User: The target is the transcription antitermination protein NusB from Alphaproteobacteria.

Target sequence: MLKAKKTKRPSSDNRSAARLLAVQALYQISLTQKKYEYVLKEFVAFRIEKRKVDVKLFKMILVGVSKDGKNIDKKISALIKDDWNMGRIEPVVLSILRSGIFELGEQKDSLKKVIINEYINIAHSFFNGKEPAFINAILDKVTKEKKA

Starting minibinder: SDDFDELLDALSWFVIFFTRNPRIVEFLEEMRESGDRDPDYLAEKFVELLGDNEELKEKLDRFMKYNGWEFVQ

Computed backbone of the complex, before any changes:
């Protein structure tokens, strides 16, 4: 008989849940090409209702990335242009990068290492290869490109 | 129970990311309306629906572990 045992995830607070859900919503948008408003409504109605999730943070990330997507993608493209193009990046990796870059731009410098670690933990839930290290390198570069 | 709903949500996300098998989607929809909310039954039947797909089972174990679940024995 198989048993489902609840464990502590590496990051279990309401904000970590919000970030994971935002990455998932952005991935769904990239897969389906639905408008973000439709996906937002669906997530609030069916995914968040009974969960301990920081809904304000989830909405901030999803809406912010959706509205500022061209600027965010421009930053990603500039950080990777010497190695490859954005078309080669796995869609879940892109969703993590977009969420992370947006949130790093919104938060105080003292929180940026915590935020990067949160998105690396999310990357580990999807990937067993090079992707977490790649995401870490890009997000770290973003924090260093702020001011001269 | 809260545990059943949490497990169902995590499995629903697994399906979105890793498989679109219609039988698995239908099963999760049926479990959403189930009066018998046993997390062990949900986990066992979900894994049975993966059949002999060992690659997908490995992905399930990894994904569920990072989402606060471990399937044992």
């Amino acid at each position: 008989m198989l048993k489902a045992k609840k464990t502590k995830r590496p990051s279990s607070d309401n904000r970590s849940a919000a970030r994971l859900l935002a990455v998932q919503a952005l991935y769904q948008i990239s897969l389906t090409q639905k408008k973000y408003e439709y996906v937002l409504k669906e997530f609030v109605a069916f995914r968040i209702e009974k969960r301990k999730v920081d809904v304000k943070l989830f909405k901030m990330i999803l809406v912010g990335v959706s509205k500022d997507g061209k600027n965010i993608d421009k930053k990603i493209s500039a950080l990777i242009k010497d190695d490859w193009n954005m078309g080669r990046i796995e869609p879940v990796v892109l969703s993590i990068l977009r969420s992370g870059i947006f949130e790093l731009g919104e938060q105080k410098d003292s929180l940026k290492k915590v935020i990067i670690n949160e998105y690396i933990n999310i990357a580990h839930s999807f990937f067993n290869g090079k992707e977490p290290a790649f995401i870490n390198a890009i997000l770290d570069k973003v924090t260093k490109e702020k001011k001269a | 129970s809260d545990d059943f709903d949490e497990l169902l949500d995590a499995l629903s996300w697994f399906v979105i990311f890793f498989t679109r098998n219609p039988r698995i989607v239908e099963f999760l929809e049926e479990m959403r309306e189930s009066g018998d909310r046993d997390p062990d039954y949900l986990a066992e039947k979900f894994v049975e629906l993966l059949g002999d797909n060992e690659e997908l089972k490995e992905k399930l174990d990894r994904f569920m572990k990072y989402n606060g679940w471990e399937f044992v024995q």

All structures and binding effects here are computed predictions, not experimental findings.

The first edit is R62E. Binder Arg62 grazes target His124, Ser125, Phe127 and Asn128. How does this mutant bind compared with its parent, the best design so far?

Advisor: It is predicted to bind more weakly, so the parent stays. The mutant has no reliable pose, which leaves its contacts unknown. One possibility is that this patch suits a long, positive side chain better than an acidic one.

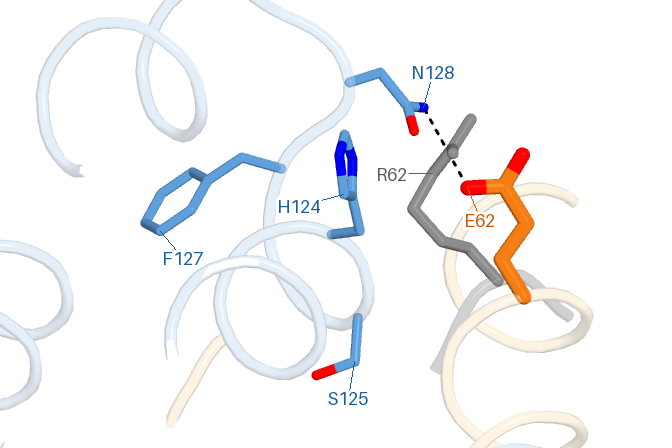
R62E beside target His124, Ser125, Phe127 and Asn128, with the old side chain gray, the new one orange and target residues blue. Only one of the repeated predictions is pictured each time, with dashes for its possible hydrogen bonds; only those that persist from model to model count as bonds in the text.

User: Binder Lys59 has no steady contact with the target. Is the effect of K59R on affinity positive, negative or null?

Advisor: Essentially null in the prediction, and the edit is not kept. Arg59 just brushes target Phe126. Elsewhere, target Arg51 gains a hydrogen bond from binder Asn67 and loses its salt bridge to binder Asp9, changes that may offset each other.

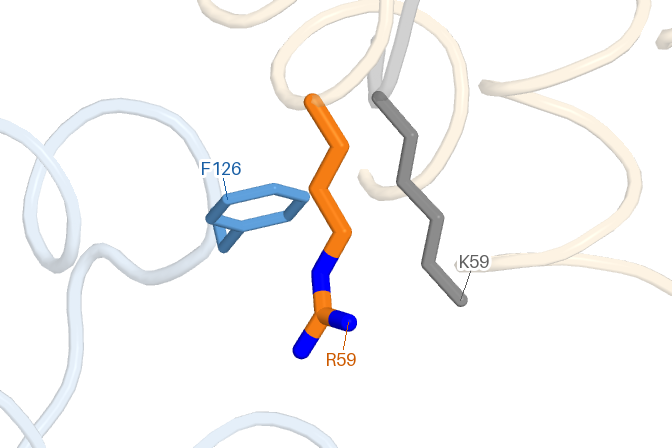
K59R with target Phe126.

User: Binder Asp2 also lacks a steady partner on the target. Is D2N predicted to bind more strongly?

Advisor: No, it appears comparable, and the parent is unchanged. Asn2 makes no lasting contact either, so the charge removed is probably too far from the target to matter.

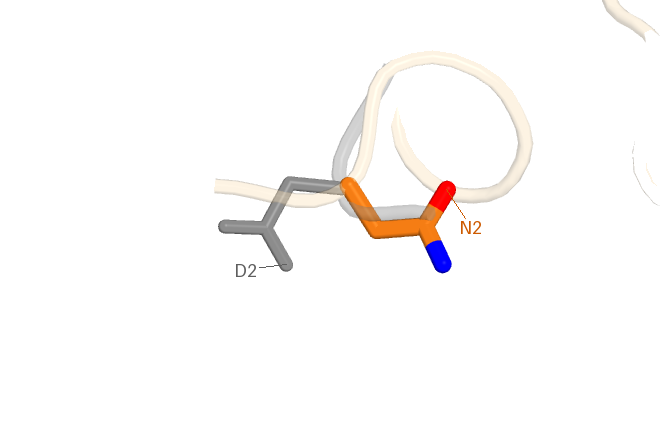
D2N, with the old binder laid onto the new pose and no target residue near enough to draw.

User: Trp13, in the binder's first helix, lies against target Leu21, Gln24, Phe43 and Arg47. Does W13D bind less well than the parent?

Advisor: No, it is predicted to bind better, and it becomes the parent. Asp13 forms salt bridges with target Arg47 and Arg51, and it touches and hydrogen-bonds to target Gln24. Pairing a carboxylate with these arginines seems to be worth more than the surface the large indole covers.

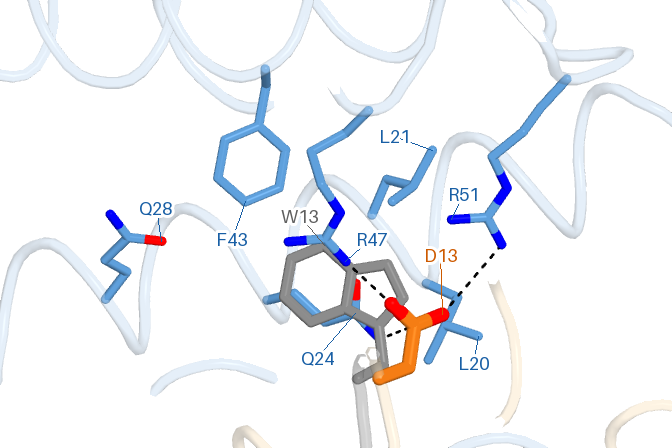
W13D among target Leu21, Gln24, Phe43, Arg47 and Arg51.

User: Binder Tyr66, in the fourth helix, rests on target Pro10 and Ser125, while Phe71, in the binder's strand, covers target Leu2 and Ala4. Would you tag Y66L/F71W as better, worse or a tie?

Advisor: Worse, by a large predicted margin, and both edits are dropped. No trustworthy placement emerges for this mutant. Losing the ring at 66 or crowding the strand at 71 could be responsible, but the two cannot be separated.

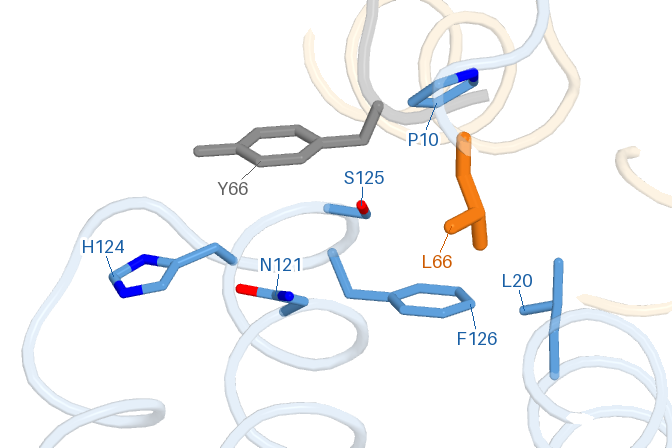
Y66L with target Pro10, Leu20, Asn121 and Ser125.

User: P39Q/Y66W changes that same tyrosine along with Pro39, which sits in the binder's third helix and skims target Ala4. How does it compare with the parent?

Advisor: Its modelled binding is weaker, so neither edit is kept. Trp66 leans on target Leu20 in place of Pro10 and Ser125. Gln39 hydrogen-bonds to the backbone of target Ala4 as binder Asp40 loses that bond, and binder Leu7 and Ala43 settle against Ala4. The new contacts may be poor replacements for the old, though neither edit can be blamed alone.

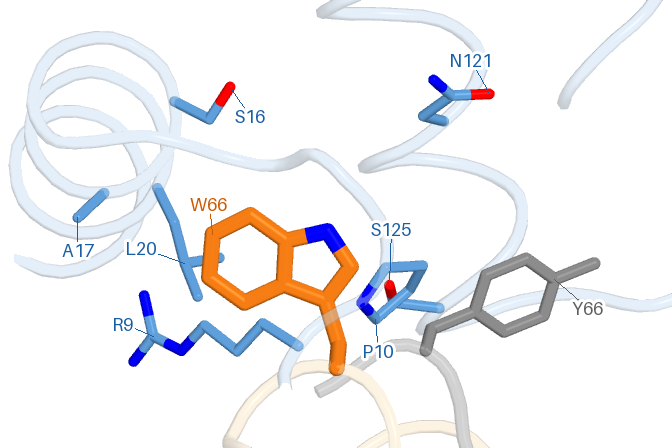
Y66W with target Arg9, Pro10, Leu20 and Ser125.

User: Phe63, in the binder's fourth helix, sits against target Phe126. Is the effect of F63M positive, negative or null?

Advisor: Negative for predicted affinity, so Phe63 stays. The mutant's pose is too uncertain to read contacts from. A flexible methionine may fill this space less well than a rigid aromatic ring.

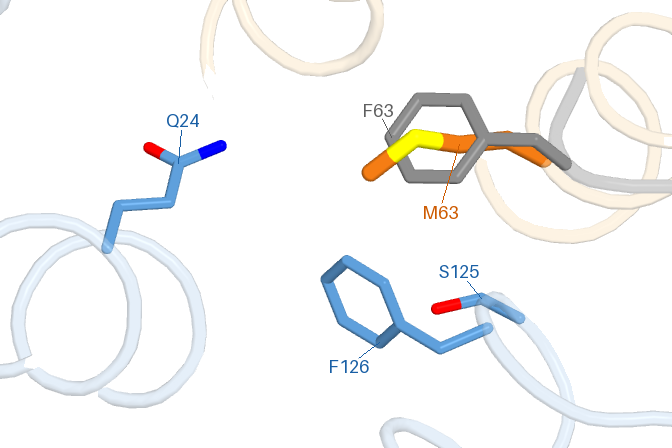
F63M with target Gln24, Ser125 and Phe126.

User: In I16G/K59R, Ile16 of the binder's first helix lightly touches target Tyr27 and Arg47, and binder Lys59 has no steady contact. Is this mutant predicted to bind more strongly?

Advisor: Yes, it appears to bind far more strongly, and both edits pass into the parent. Gly16 only grazes target Gln24, and Arg59 brushes target Phe126. Nearby, binder Asp13 and Phe17 now reach target Leu20, and Asp13 trades its earlier contacts with Gln24 for a hydrogen bond involving backbone. Binder Asp3 loses its packing against target Lys6.

Since K59R alone makes little difference in the starting design, I16G is the likelier cause, although it is not tested separately. Glycine usually destabilizes a helix, but removing the side chain here may let the helix sit closer to the target.

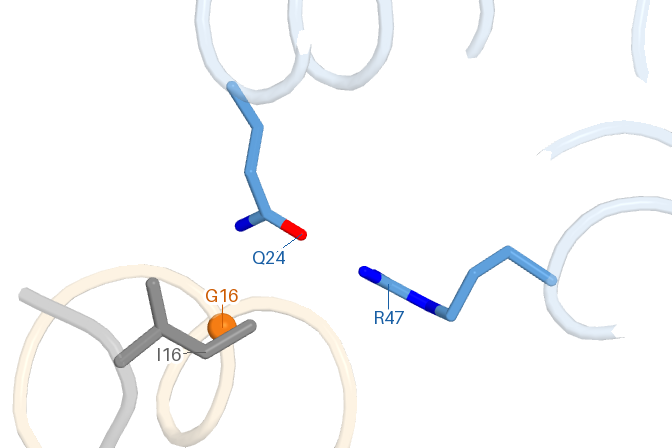
I16G with target Gln24 and Arg47.

User: On the same helix, binder Ser12 is at the edge of contact with target Arg47. Does S12M bind less well than the parent?

Advisor: No, it is computed to bind better, and Met12 is carried forward. It lies against target Arg47, whose side chain offers a hydrocarbon stretch as well as a charge. A larger nonpolar residue may suit that surface, and it also favors a helix more than serine does.

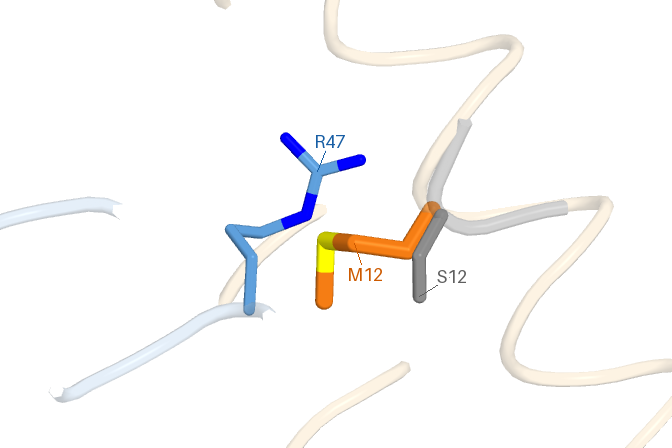
S12M with target Arg47.

User: Glu44, in the binder's third helix, touches target Leu2 and hydrogen-bonds to its backbone. Is E44V better, worse or a tie?

Advisor: A predicted tie, so the parent keeps Glu44. Valine gives up the hydrogen bond but contacts both Met1 and Leu2 of the target. The added nonpolar contact may roughly repay the lost polar one.

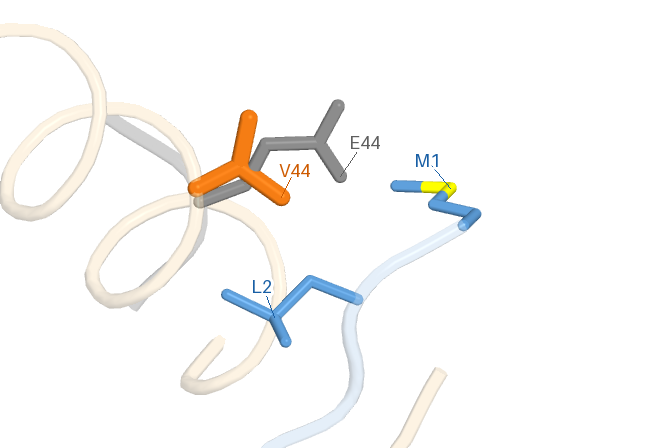
E44V with target Met1 and Leu2.

User: Asn67, in the binder's fourth helix, hydrogen-bonds to target Ser125. How does N67L bind relative to the parent?

Advisor: It is expected to bind more weakly and is set aside. Leu67 meets target Leu20, as do binder Phe63 and Tyr66, and Tyr66 also rests on target Asn121. However, the Ser125 bond is gone, binder Asp13 leaves Leu20, and binder Arg62 loses the hydrogen bonds it makes in the parent to the backbone of target His124 and Phe127. The extra packing apparently cannot replace these polar links.

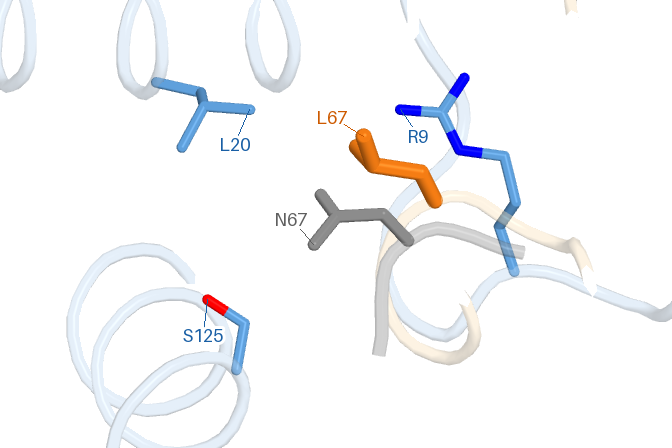
N67L with target Arg9, Leu20 and Ser125.

User: Binder Met12 lies along target Arg47. Does M12L have a positive, negative or null effect on affinity?

Advisor: About null, as modelled, and Met12 remains. Leu12 only skims target Gln24 and Arg47, while binder Phe17 picks up target Val92. Close packing on Arg47 therefore seems dispensable, and a nonpolar, helix-favoring residue may be what counts here.

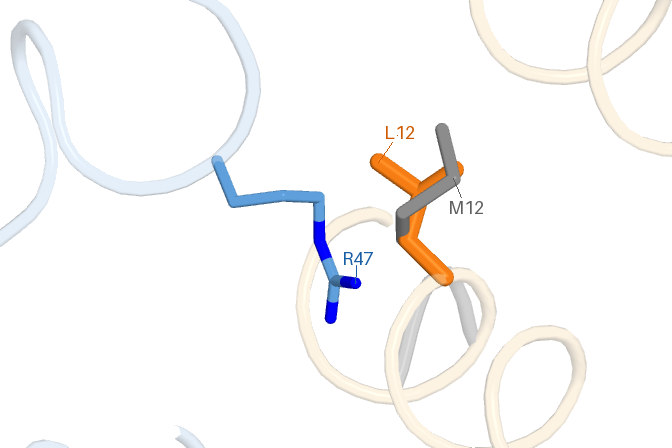
M12L with target Arg47.

User: Besides bonding to the backbone of target His124 and Phe127, binder Arg62 now presses against target Ser125, Phe127 and Asn128. Is R62I predicted to bind more strongly?

Advisor: No, it appears to bind more weakly, so Arg62 stays. Ile62 makes only glancing contact with target His124, Ser125 and Asn128. Like glutamate, isoleucine lacks arginine's reach and its ability to donate side-chain hydrogen bonds to backbone carbonyls, which could explain both results.

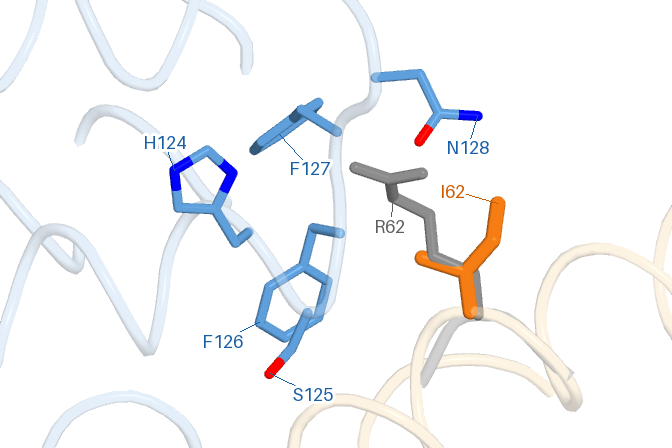
R62I with target His124, Ser125, Phe126, Phe127 and Asn128.

User: Binder Gly16 grazes target Gln24, and binder Asn67 bonds to target Ser125. Does G16V/N67L bind less well than the parent?

Advisor: Yes, far less well in the prediction, and neither edit is kept. Val16 brushes target Gln24, Tyr27 and Gln28, and Leu67 scarcely reaches target Arg9 and Leu20. Binder Tyr66 gains contact with Leu20, but binder Met12, Asp13 and Arg62 lose their respective links to target Arg47, Leu20 and His124. The drop exceeds that of N67L alone, suggesting that valine adds a penalty, perhaps by holding the helix away from the target.

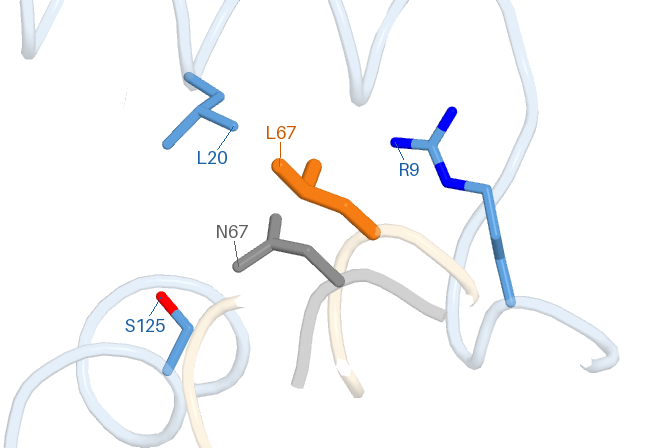
N67L in the G16V/N67L mutant, with target Arg9, Leu20 and Ser125.

User: Phe17, in the binder's first helix, nestles among target Leu20, Val23, Gln24, Tyr27 and Phe126. Which tag fits F17Y: better, worse or tie?

Advisor: Worse, with a large computed loss, so Phe17 stays. Tyr17 keeps those neighbors and adds hydrogen bonds to the backbone of target Leu20 and Gln24, while binder Asp13 loses contact with Leu20. Burying a hydroxyl in this largely nonpolar pocket probably costs more than the bonds return, since helical backbone groups usually have partners already.

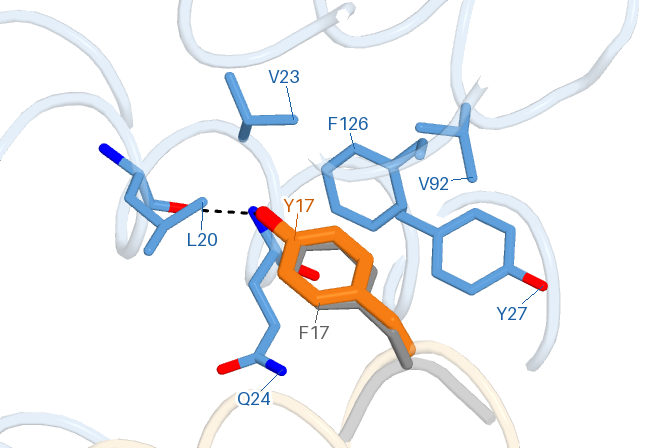
F17Y among target Leu20, Val23, Gln24, Tyr27, Val92 and Phe126.

User: Binder Asp13 pairs with target Arg47 and Arg51, touches Leu20 and bonds to Gln24, which binder Gly16 also skims. How does D13H/G16H compare with the parent?

Advisor: It is predicted to bind far more weakly and is discarded. It cannot be placed on the target with any certainty. Histidine removes the negative charge at 13 and adds bulk at 16, and either change or both could account for the loss.

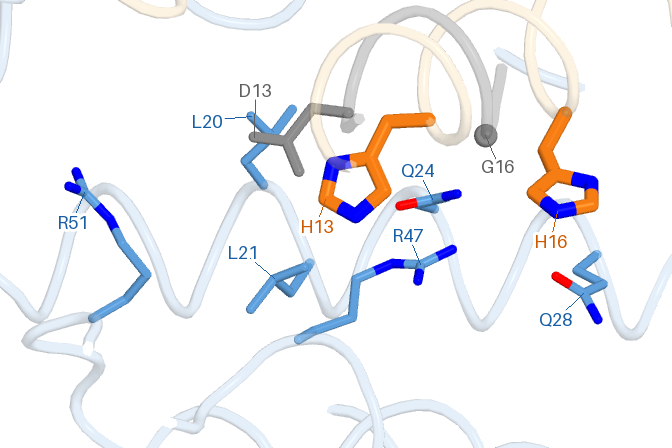
D13H/G16H with target Leu20, Gln24, Gln28, Arg47 and Arg51.

User: In the current parent, binder Phe63 rests on target Ser125. Is the effect of F63H positive, negative or null?

Advisor: Strongly negative for modelled affinity, so the parent stands. His63 hardly reaches Ser125. Binder Asn67 loses its hydrogen bond to that serine, and binder Arg62 loses its bonds to target His124 and Phe127, although binder Phe17 gains target Val92. Taken with F63M, this suggests that a large, nonpolar ring helps position the fourth helix so its neighbors can form their bonds.

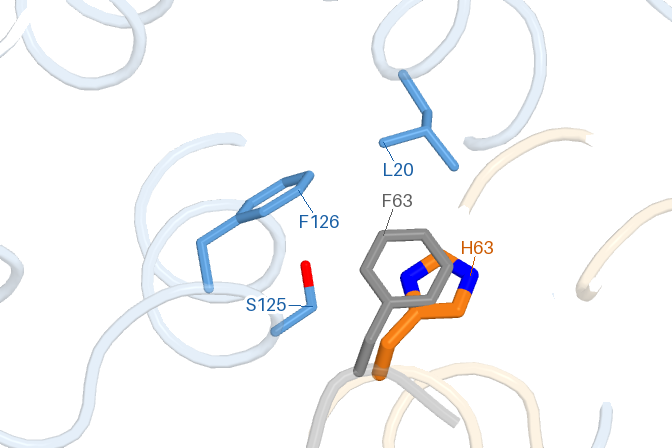
F63H with target Leu20, Ser125 and Phe126.

User: Which design is best overall, and what does this target want from a binder?

Advisor: The best carries S12M/W13D/I16G/K59R. It is predicted to bind far better than the start, with a confidently modelled interface.

Final sequence: SDDFDELLDALMDFVGFFTRNPRIVEFLEEMRESGDRDPDYLAEKFVELLGDNEELKERLDRFMKYNGWEFVQ

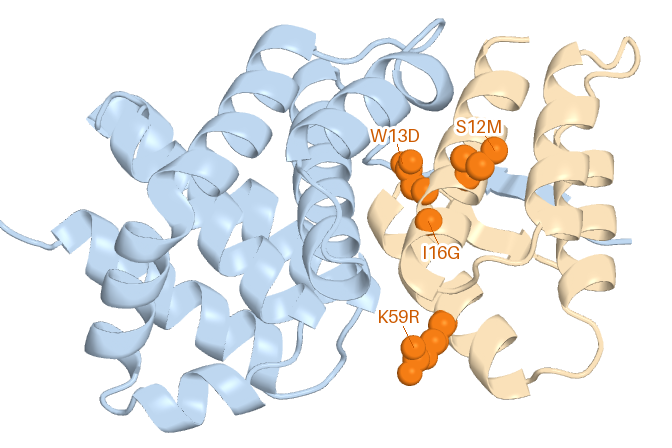
The final complex, with the target pale blue, the binder pale orange and the side chains changed by S12M/W13D/I16G/K59R as orange spheres.

On the binder's first helix, the predictions favor aspartate at 13 to pair with target Arg47 and Arg51, and phenylalanine at 17 for the pocket around target Leu20, Val23, Tyr27 and Phe126. They also favor methionine or leucine at 12 and, apparently, the room left by glycine at 16.

On the fourth helix, they favor the phenyl ring of Phe63 together with the hydrogen bonds of Arg62 and Asn67, all facing the target stretch from His124 to Asn128. The binder's strand, Trp69 to Val72, runs along target Leu2 to Lys6 and pairs backbone to backbone in both the starting and final designs. Binder positions 2, 44 and 59 seem tolerant of the edits tried.

The predictions argue against bulk at 16, a hydroxyl on the ring at 17, methionine or histidine at 63, and trading the polar side chains at 62 or 67 for nonpolar ones, even where an edit brings new contacts.